The starting design is an antibody Fv, a heavy-chain and a light-chain variable domain, set against a KTSC domain-containing protein.

Target: MNLKPVSSSRMNAVGWENNTMFIKFKDGSVYAYMNVSESHYIDFINSPSLGSALARFDKIHPYHRV

Starting design: VH: QVQLVESGGGLVQPGGSLRLSCAASGLIFSEYLFNWVRQAPGKGLEWVSVITLSDNAYYADSVKGRFTISRHNSKNTLYLEMNSLRPEDTAVYYCARFLSVTIFGMGVWGQGTTVTVSS VL: DIQLTQSPSSLSASVGDRVTITCQASQDIGDFLNWYQQKPGKAPKLLIYDATNLHTGVPSRFSASGSGTDFTFTISSLQPEDIATYYCQHDYLSREITFTFGGGTKVEIK

A model of the two together, with the target as the first chain:
Amino acid sequence: MNLKPVSSSRMNAVGWENNTMFIKFKDGSVYAYMNVSESHYIDFINSPSLGSALARFDKIHPYHRV
Amino acid sequence: QVQLVESGGGLVQPGGSLRLSCAASGLIFSEYLFNWVRQAPGKGLEWVSVITLSDNAYYADSVKGRFTISRHNSKNTLYLEMNSLRPEDTAVYYCARFLSVTIFGMGVWGQGTTVTVSS
Amino acid sequence: DIQLTQSPSSLSASVGDRVTITCQASQDIGDFLNWYQQKPGKAPKLLIYDATNLHTGVPSRFSASGSGTDFTFTISSLQPEDIATYYCQHDYLSREITFTFGGGTKVEIK
């Protein structure tokens, strides 16, 4: 699965596969966000602020470090 | 068009119970978070409860332990089960949907259903 | 709980006037603030989300600014159809999730 680069103060790249969103952060860590539909992923990547979008995802989607 | 329609309001005595329903159409119900918001006669808006994608529920302090929010995704229906009702629960109850999982403005509202708690 | 204080609680203005309503949060809530319009006997309508973003279909005479604790809502030229009560509401996500509304501002025409 290929992560796509993004413009963010914290995140280098994001990707989506099989209802899971992956985020690679600038510190090198990678996190998987579970139960993310394709529609939810599209909403995330099109958000004008990825930081604000992530704050909401952290509260509504389970996640773990990969 | 996205539409929310509340039902189940009515007159109930203090200590009684009531279940409100909110029927949704024109959307994929399981994709969204839903709220209940109420308004007592002549008063402002009061947020009551939210249910998330994982069916976790959160409540205003004024209703905790008495109200239960739930939903049936296959029926496109949101519920509010109200127990131990008090006169101060008298209000118009609205269901409302956030615009998306990244925008928590409530952009879709029903017309409301009226609950009156009185002897 | 995060408290929102709206000012004023009511106001009267003439058609064409600039109207300003403020909302003050009891703590820093970033941009996590929304504005609603409610006309008598109707459900609320979302006007502004995330402090400054105009919701689709909302007239451009409505605008908002602010972040952190101090927020401002403006109607640049009041129209007769703008008679309503206006509410701020936050969606700041702390350990305890509550989405509190401000007390509202009733706007009337002189």

Residues are numbered sequentially along each chain, not by an antibody scheme. All structures and binding outcomes here are computed predictions, not measurements.

The Fv sits mainly on two helical stretches of the target. From CDR-H3, heavy-chain V101 lies against target H40, F57 and I60, while heavy-chain T102 meets D43, A53 and F57 and hydrogen-bonds to R56 through its backbone. Heavy-chain E31 hydrogen-bonds to target S37 and H40. Target R56 forms salt bridges with light-chain D50 and D91, and is flanked by light-chain F32 and L93 and heavy-chain F104. Each mutant is built on and compared with the incumbent, the best design so far.

Heavy-chain S54N/T102V is worth a look, because it improves predicted binding. S54 only grazes target I60, whereas N54 hydrogen-bonds to target N35 and rests against P62. V102 keeps the threonine's contacts but trades a hydroxyl for a methyl, which plausibly suits the nonpolar target A53 and F57. The edits arrive together, so neither can take the credit alone. Both are carried forward in the new incumbent.

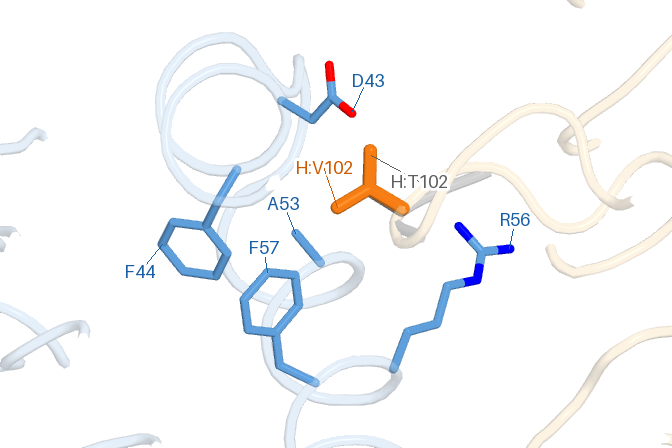
Heavy-chain T102V beside target D43, F44, A53, R56 and F57, with the old side chain gray, the new one orange and target residues blue. Here and below, any dashes link polar atoms that lie close in one sampled model; the description keeps to bonds found in a majority of the models.

If we introduce heavy-chain V101N, what we see is looser predicted binding. The asparagine keeps the valine's neighbors, target H40, F57 and I60, and adds a hydrogen bond to H61. That bond probably cannot repay the cost of burying a polar amide against F57 and I60. The incumbent stays.

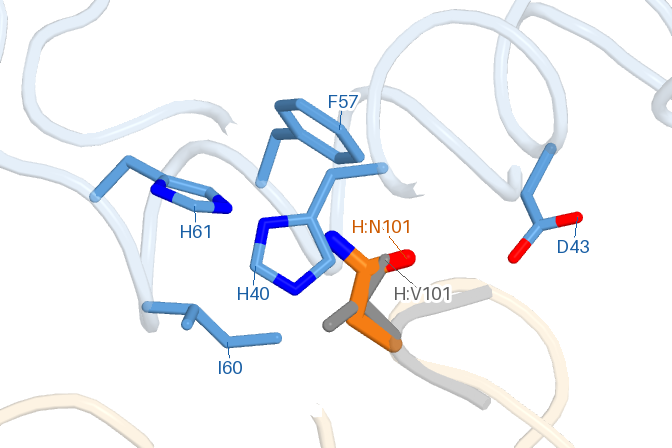
Heavy-chain V101N among target H40, D43, F57, I60 and H61.

Should the binder carry light-chain R95E, its predicted affinity holds steady. Arginine and glutamate alike only brush target K59. A charge reversal near a lysine looks attractive on paper, but no salt bridge forms, and the edit is not kept.

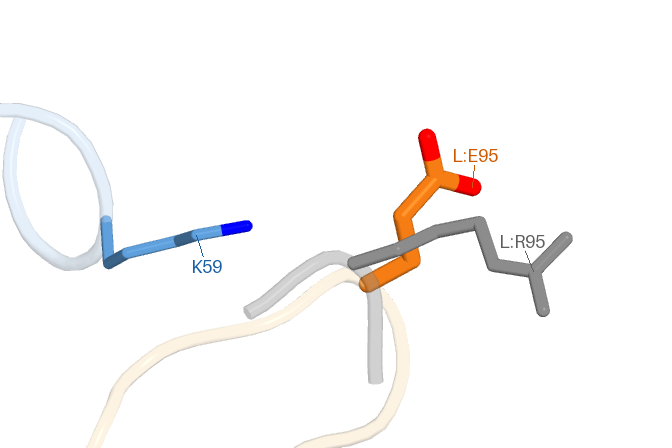
Light-chain R95E near target K59.

Heavy-chain V101I with light-chain R95A merits a look, because the pair impairs predicted binding. I101 meets the same target H40, F57 and I60 as valine, and A95 remains as marginal to target K59 as arginine was. Heavy-chain T52, which touches target I60 in the incumbent, loses that contact. These small differences do not reveal which edit is responsible, and both are dropped.

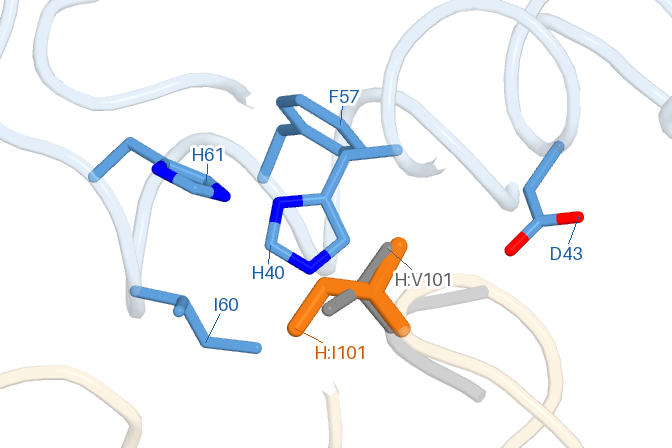
Heavy-chain V101I among target H40, D43, F57, I60 and H61.

If we introduce heavy-chain Y58R/V101I, we see steady predicted binding. Y58 skims target K59, while R58 finds no lasting partner. I101 again keeps the valine's contacts, and heavy-chain L53 replaces T52 against target I60. Isoleucine thus seems tolerable at position 101 in this company, with no sign of an advantage. The incumbent stands.

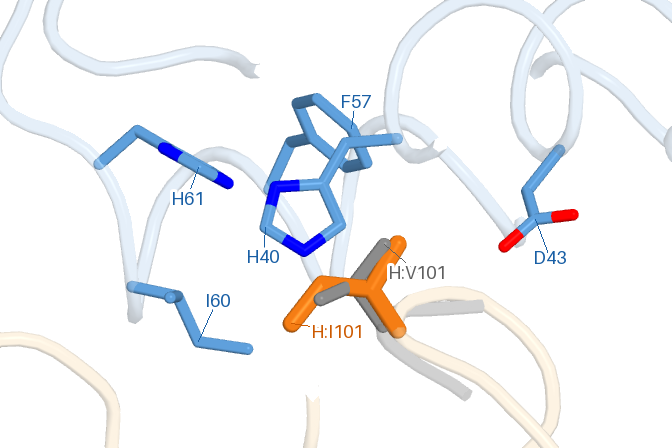
Heavy-chain V101I with target H40, D43, F57, I60 and H61 around it.

Should the binder carry heavy-chain T52I/V102H, its predicted affinity falls sharply. I52 touches target I60 just as threonine does. H102 retains the valine's contacts, reaches target S47 and hydrogen-bonds to the backbone of D43. The added contacts do not explain the loss, though a bulky polar ring may fit poorly where valine sat. Neither edit is kept.

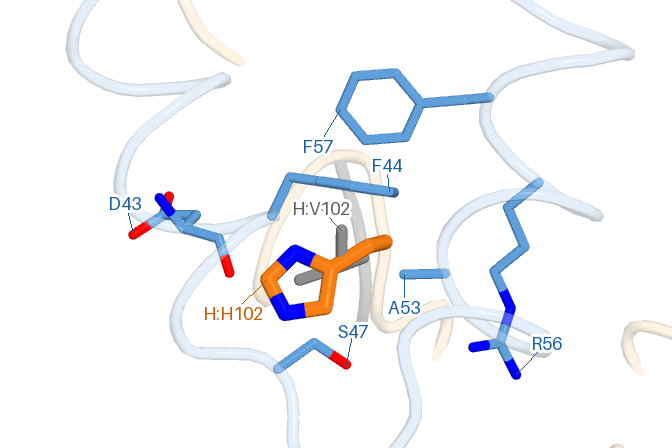
Heavy-chain V102H beside target D43, F44, S47, A53, R56 and F57.

Heavy-chain E31L/F104Q is worth examining, because it greatly impairs predicted binding. L31 lies against target S39 and H40 and keeps the backbone hydrogen bond to H40, but cannot make the glutamate's bond to S37. F104 touches target R56 and I60 in the incumbent, whereas Q104 touches only R56. Heavy-chain T52 and V101 also leave I60, although L53 gains it. Either the lost polar bond or the lost ring could be costly, and the mutant is discarded.

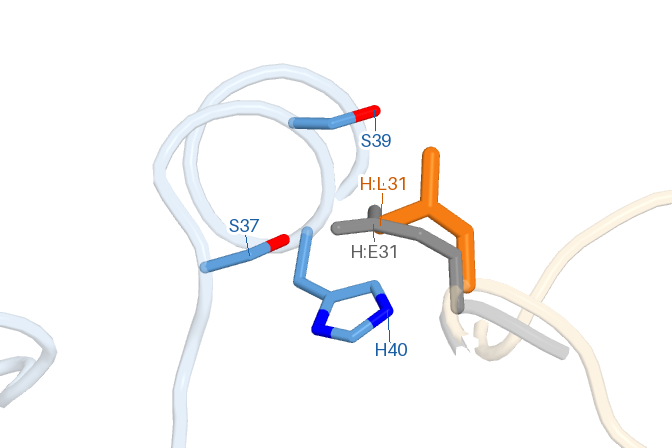
Heavy-chain E31L near target S37, S39 and H40.

If we introduce heavy-chain N54S with light-chain Y92K, predicted binding stays about level. Back as serine, position 54 gives up its hydrogen bond to target N35 and has only glancing contact with N35, I60 and P62. Position 92 has no steady partner either way, and heavy-chain T52 slips off I60. This hints that T102V mattered more than S54N earlier, although Y92K clouds the comparison. The incumbent keeps N54 and Y92.

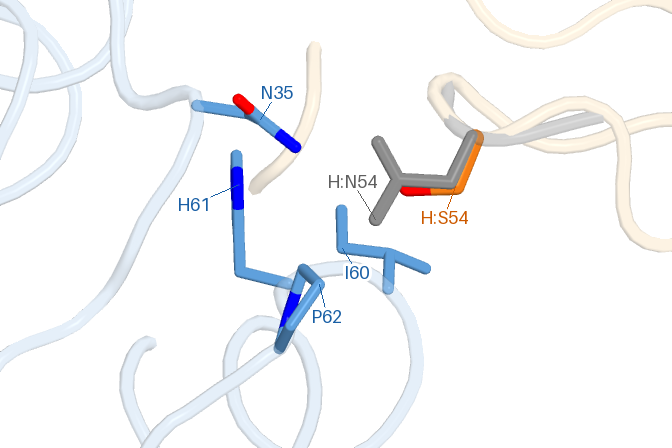
Heavy-chain N54S near target N35, I60, H61 and P62.

Should the binder carry heavy-chain V102H alone, its predicted affinity drops steeply. The valine nestles against target D43, A53 and F57, but with histidine the complex cannot be modelled reliably, so there are no new contacts to read. This edit suffices for a large loss without T52I, which supports the idea that the site prefers something compact. V102 stays.

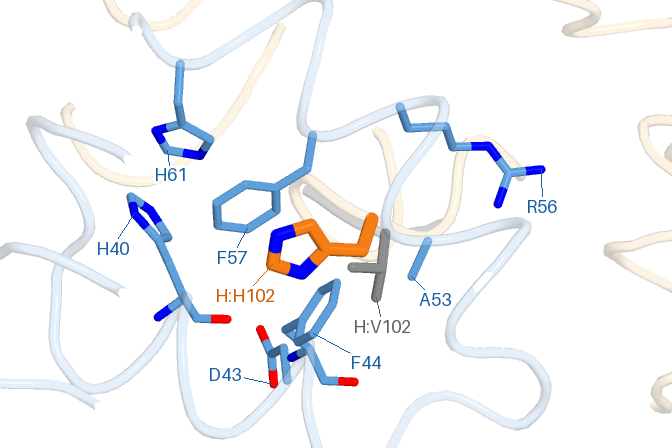
Heavy-chain V102H amid target H40, D43, F44, A53, R56, F57 and H61.

Heavy-chain L53I/F104Q deserves a look, because it weakens predicted binding. I53 adds target I60 and H61 to the leucine's contact with H40, and heavy-chain N54 gains a hydrogen bond to the I60 backbone. However, Q104 again holds only target R56, and heavy-chain T52 and V101 again lose I60. The recurring pattern suggests that the phenylalanine helps seat its neighbors, though F104Q is not isolated here. The incumbent is unchanged.

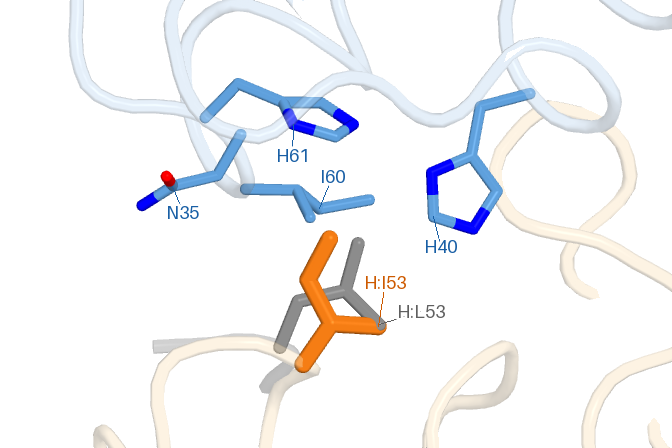
Heavy-chain L53I beside target N35, H40, I60 and H61.

If we introduce heavy-chain E31Y/F104I, what we see is far looser predicted binding. No trustworthy arrangement of the complex emerges. The edits remove both the carboxylate that bonds to target S37 and the aromatic ring beside target R56 and I60, and we cannot divide the blame between them. Both are dropped.

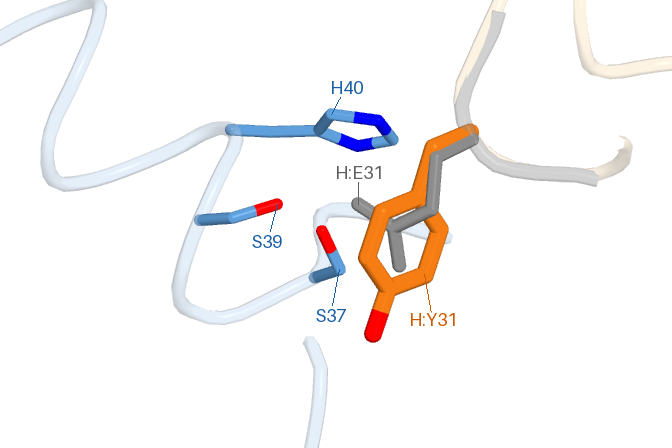
Heavy-chain E31Y near target S37, S39 and H40, with the mutant laid onto the earlier design's pose.

Should the binder carry heavy-chain F104D, its predicted affinity falls a long way. Aspartate might seem a natural partner for target R56, yet the mutant has no dependable placement on the target. R56 already has acidic partners in the light chain, so position 104 probably serves better as a broad nonpolar face beside R56 and I60. F104 is retained.

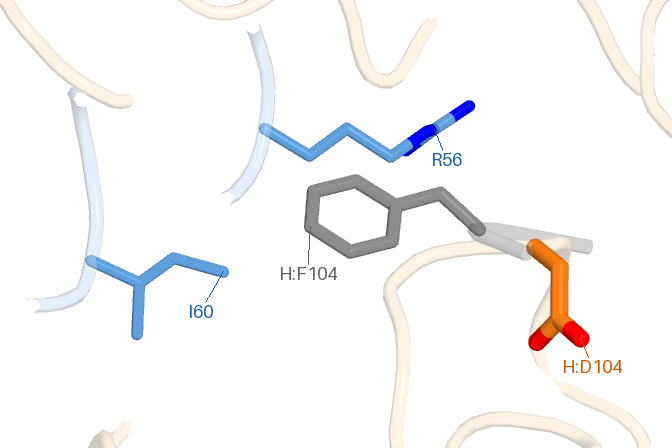
Heavy-chain F104D beside target R56 and I60.

Heavy-chain L33E with light-chain F32W is worth a look, because the combination impairs predicted binding. E33 still touches target I60, but puts a charge against a hydrocarbon side chain. W32 stays against target S52, hydrogen-bonds to it and reaches A55, while giving up the phenylalanine's contact with R56. Heavy-chain E31 settles against target H40, and L53 and N54 against I60. The misplaced charge or the lost cover on R56 may outweigh those gains, and neither edit is kept.

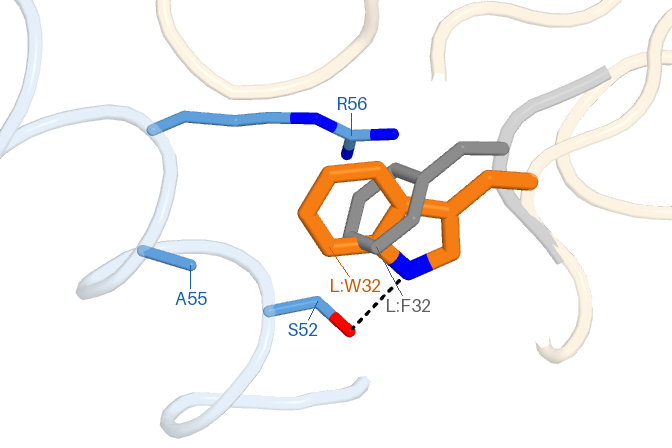
Light-chain F32W beside target S52, A55 and R56.

If we introduce light-chain N53R/Y92D, we see tighter predicted binding. N53 has no steady target contact, but the longer arginine reaches target P48, in a loop at the edge of the site. Position 92 makes no steady contact before or after, although its neighbor, light-chain L93, gains a backbone hydrogen bond to target K59. The extra reach, a subtle shift in CDR-L3, or both may be responsible. This mutant becomes the incumbent.

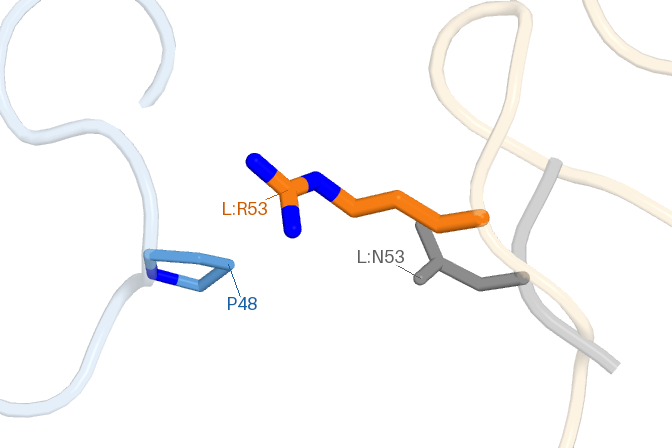
Light-chain N53R beside target P48.

Should the binder carry heavy-chain E31Y/V102I, its predicted affinity falls markedly. In the current incumbent, the E31 side chain hydrogen-bonds to target S37, S39 and H40. Y31 merely leans on S39 and keeps the backbone bond to H40. I102 adds target S47 to the valine's contacts, while heavy-chain F104 loses target I60. The broken polar network is a likely cause, but crowding at position 102 could contribute. Both edits are dropped.

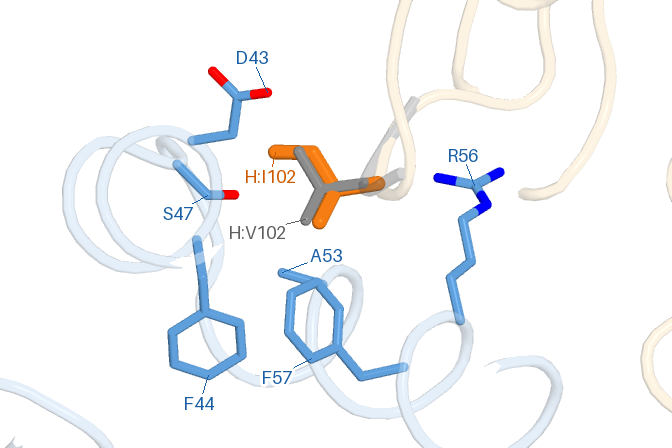
Heavy-chain V102I beside target D43, F44, S47, A53, R56 and F57.

Light-chain D91E merits attention, because it improves predicted binding. Both acids form a salt bridge with target R56, and the extra methylene may let glutamate do so with better geometry. Light-chain R95 also gains a backbone hydrogen bond to target K59. The improvement comes even though heavy-chain N54 loses its bond to target N35 and F104 loses contact with I60. E91 joins the incumbent.

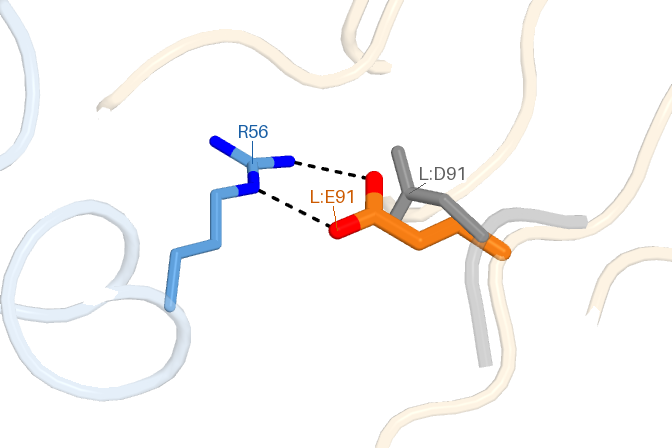
Light-chain D91E beside target R56.

If we introduce light-chain R95E on this incumbent, what we see is steady predicted binding. Position 95 now hydrogen-bonds to target K59 through its backbone, which glutamate supplies as readily as arginine. That is probably why the side chain's charge makes so little difference. R95 stays.

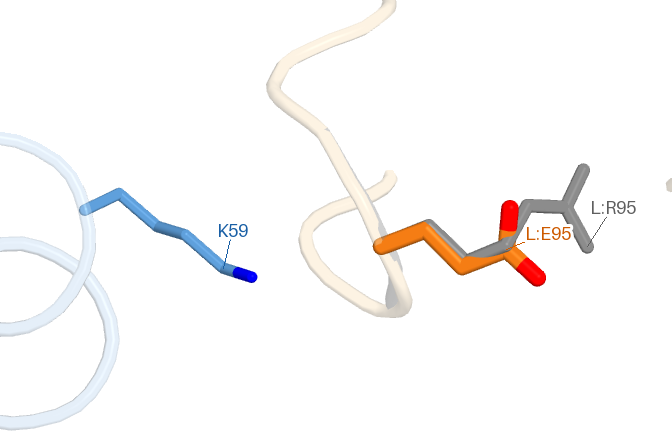
Light-chain R95E next to target K59.

The best design overall carries heavy-chain S54N/T102V and light-chain N53R/D91E/Y92D. It is predicted to bind far better than the starting design, and its interface is modelled with confidence.

Final design: VH: QVQLVESGGGLVQPGGSLRLSCAASGLIFSEYLFNWVRQAPGKGLEWVSVITLNDNAYYADSVKGRFTISRHNSKNTLYLEMNSLRPEDTAVYYCARFLSVVIFGMGVWGQGTTVTVSS VL: DIQLTQSPSSLSASVGDRVTITCQASQDIGDFLNWYQQKPGKAPKLLIYDATRLHTGVPSRFSASGSGTDFTFTISSLQPEDIATYYCQHEDLSREITFTFGGGTKVEIK

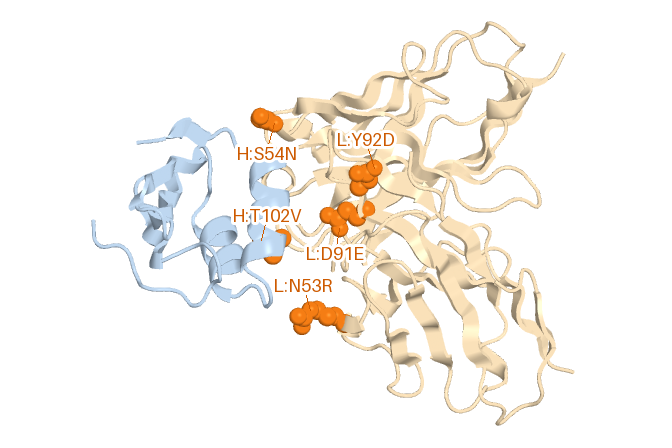
The whole final complex, with the target pale blue, the binder pale orange and side chains that differ from the start shown as orange spheres.

The predictions favor a binder that surrounds target R56 with both charge and nonpolar surface. Light-chain D50 and E91 supply the acids, with glutamate preferred to aspartate at 91, while heavy-chain F104 and light-chain F32 and L93 supply the cover. Against the target patch of H40, F44, A53, F57 and I60, they favor compact nonpolar side chains, namely valines at heavy-chain 101 and 102, supported by L33 and L53. Target S37, S39 and H40 appear to want a hydrogen-bond acceptor such as heavy-chain E31. At the rim, the favored design pairs light-chain R53, reaching target P48, with D92, and holds target K59 through the CDR-L3 backbone, where arginine and glutamate at 95 fare alike.

The clearest things to avoid are asparagine at heavy-chain 101, histidine at 102 and aspartate at 104. Every mutant that replaces heavy-chain E31 or F104 is predicted to bind worse, though most carry another edit too. Above all, the predictions do not favor adding a hydrogen bond at the expense of a well-fitted nonpolar side chain.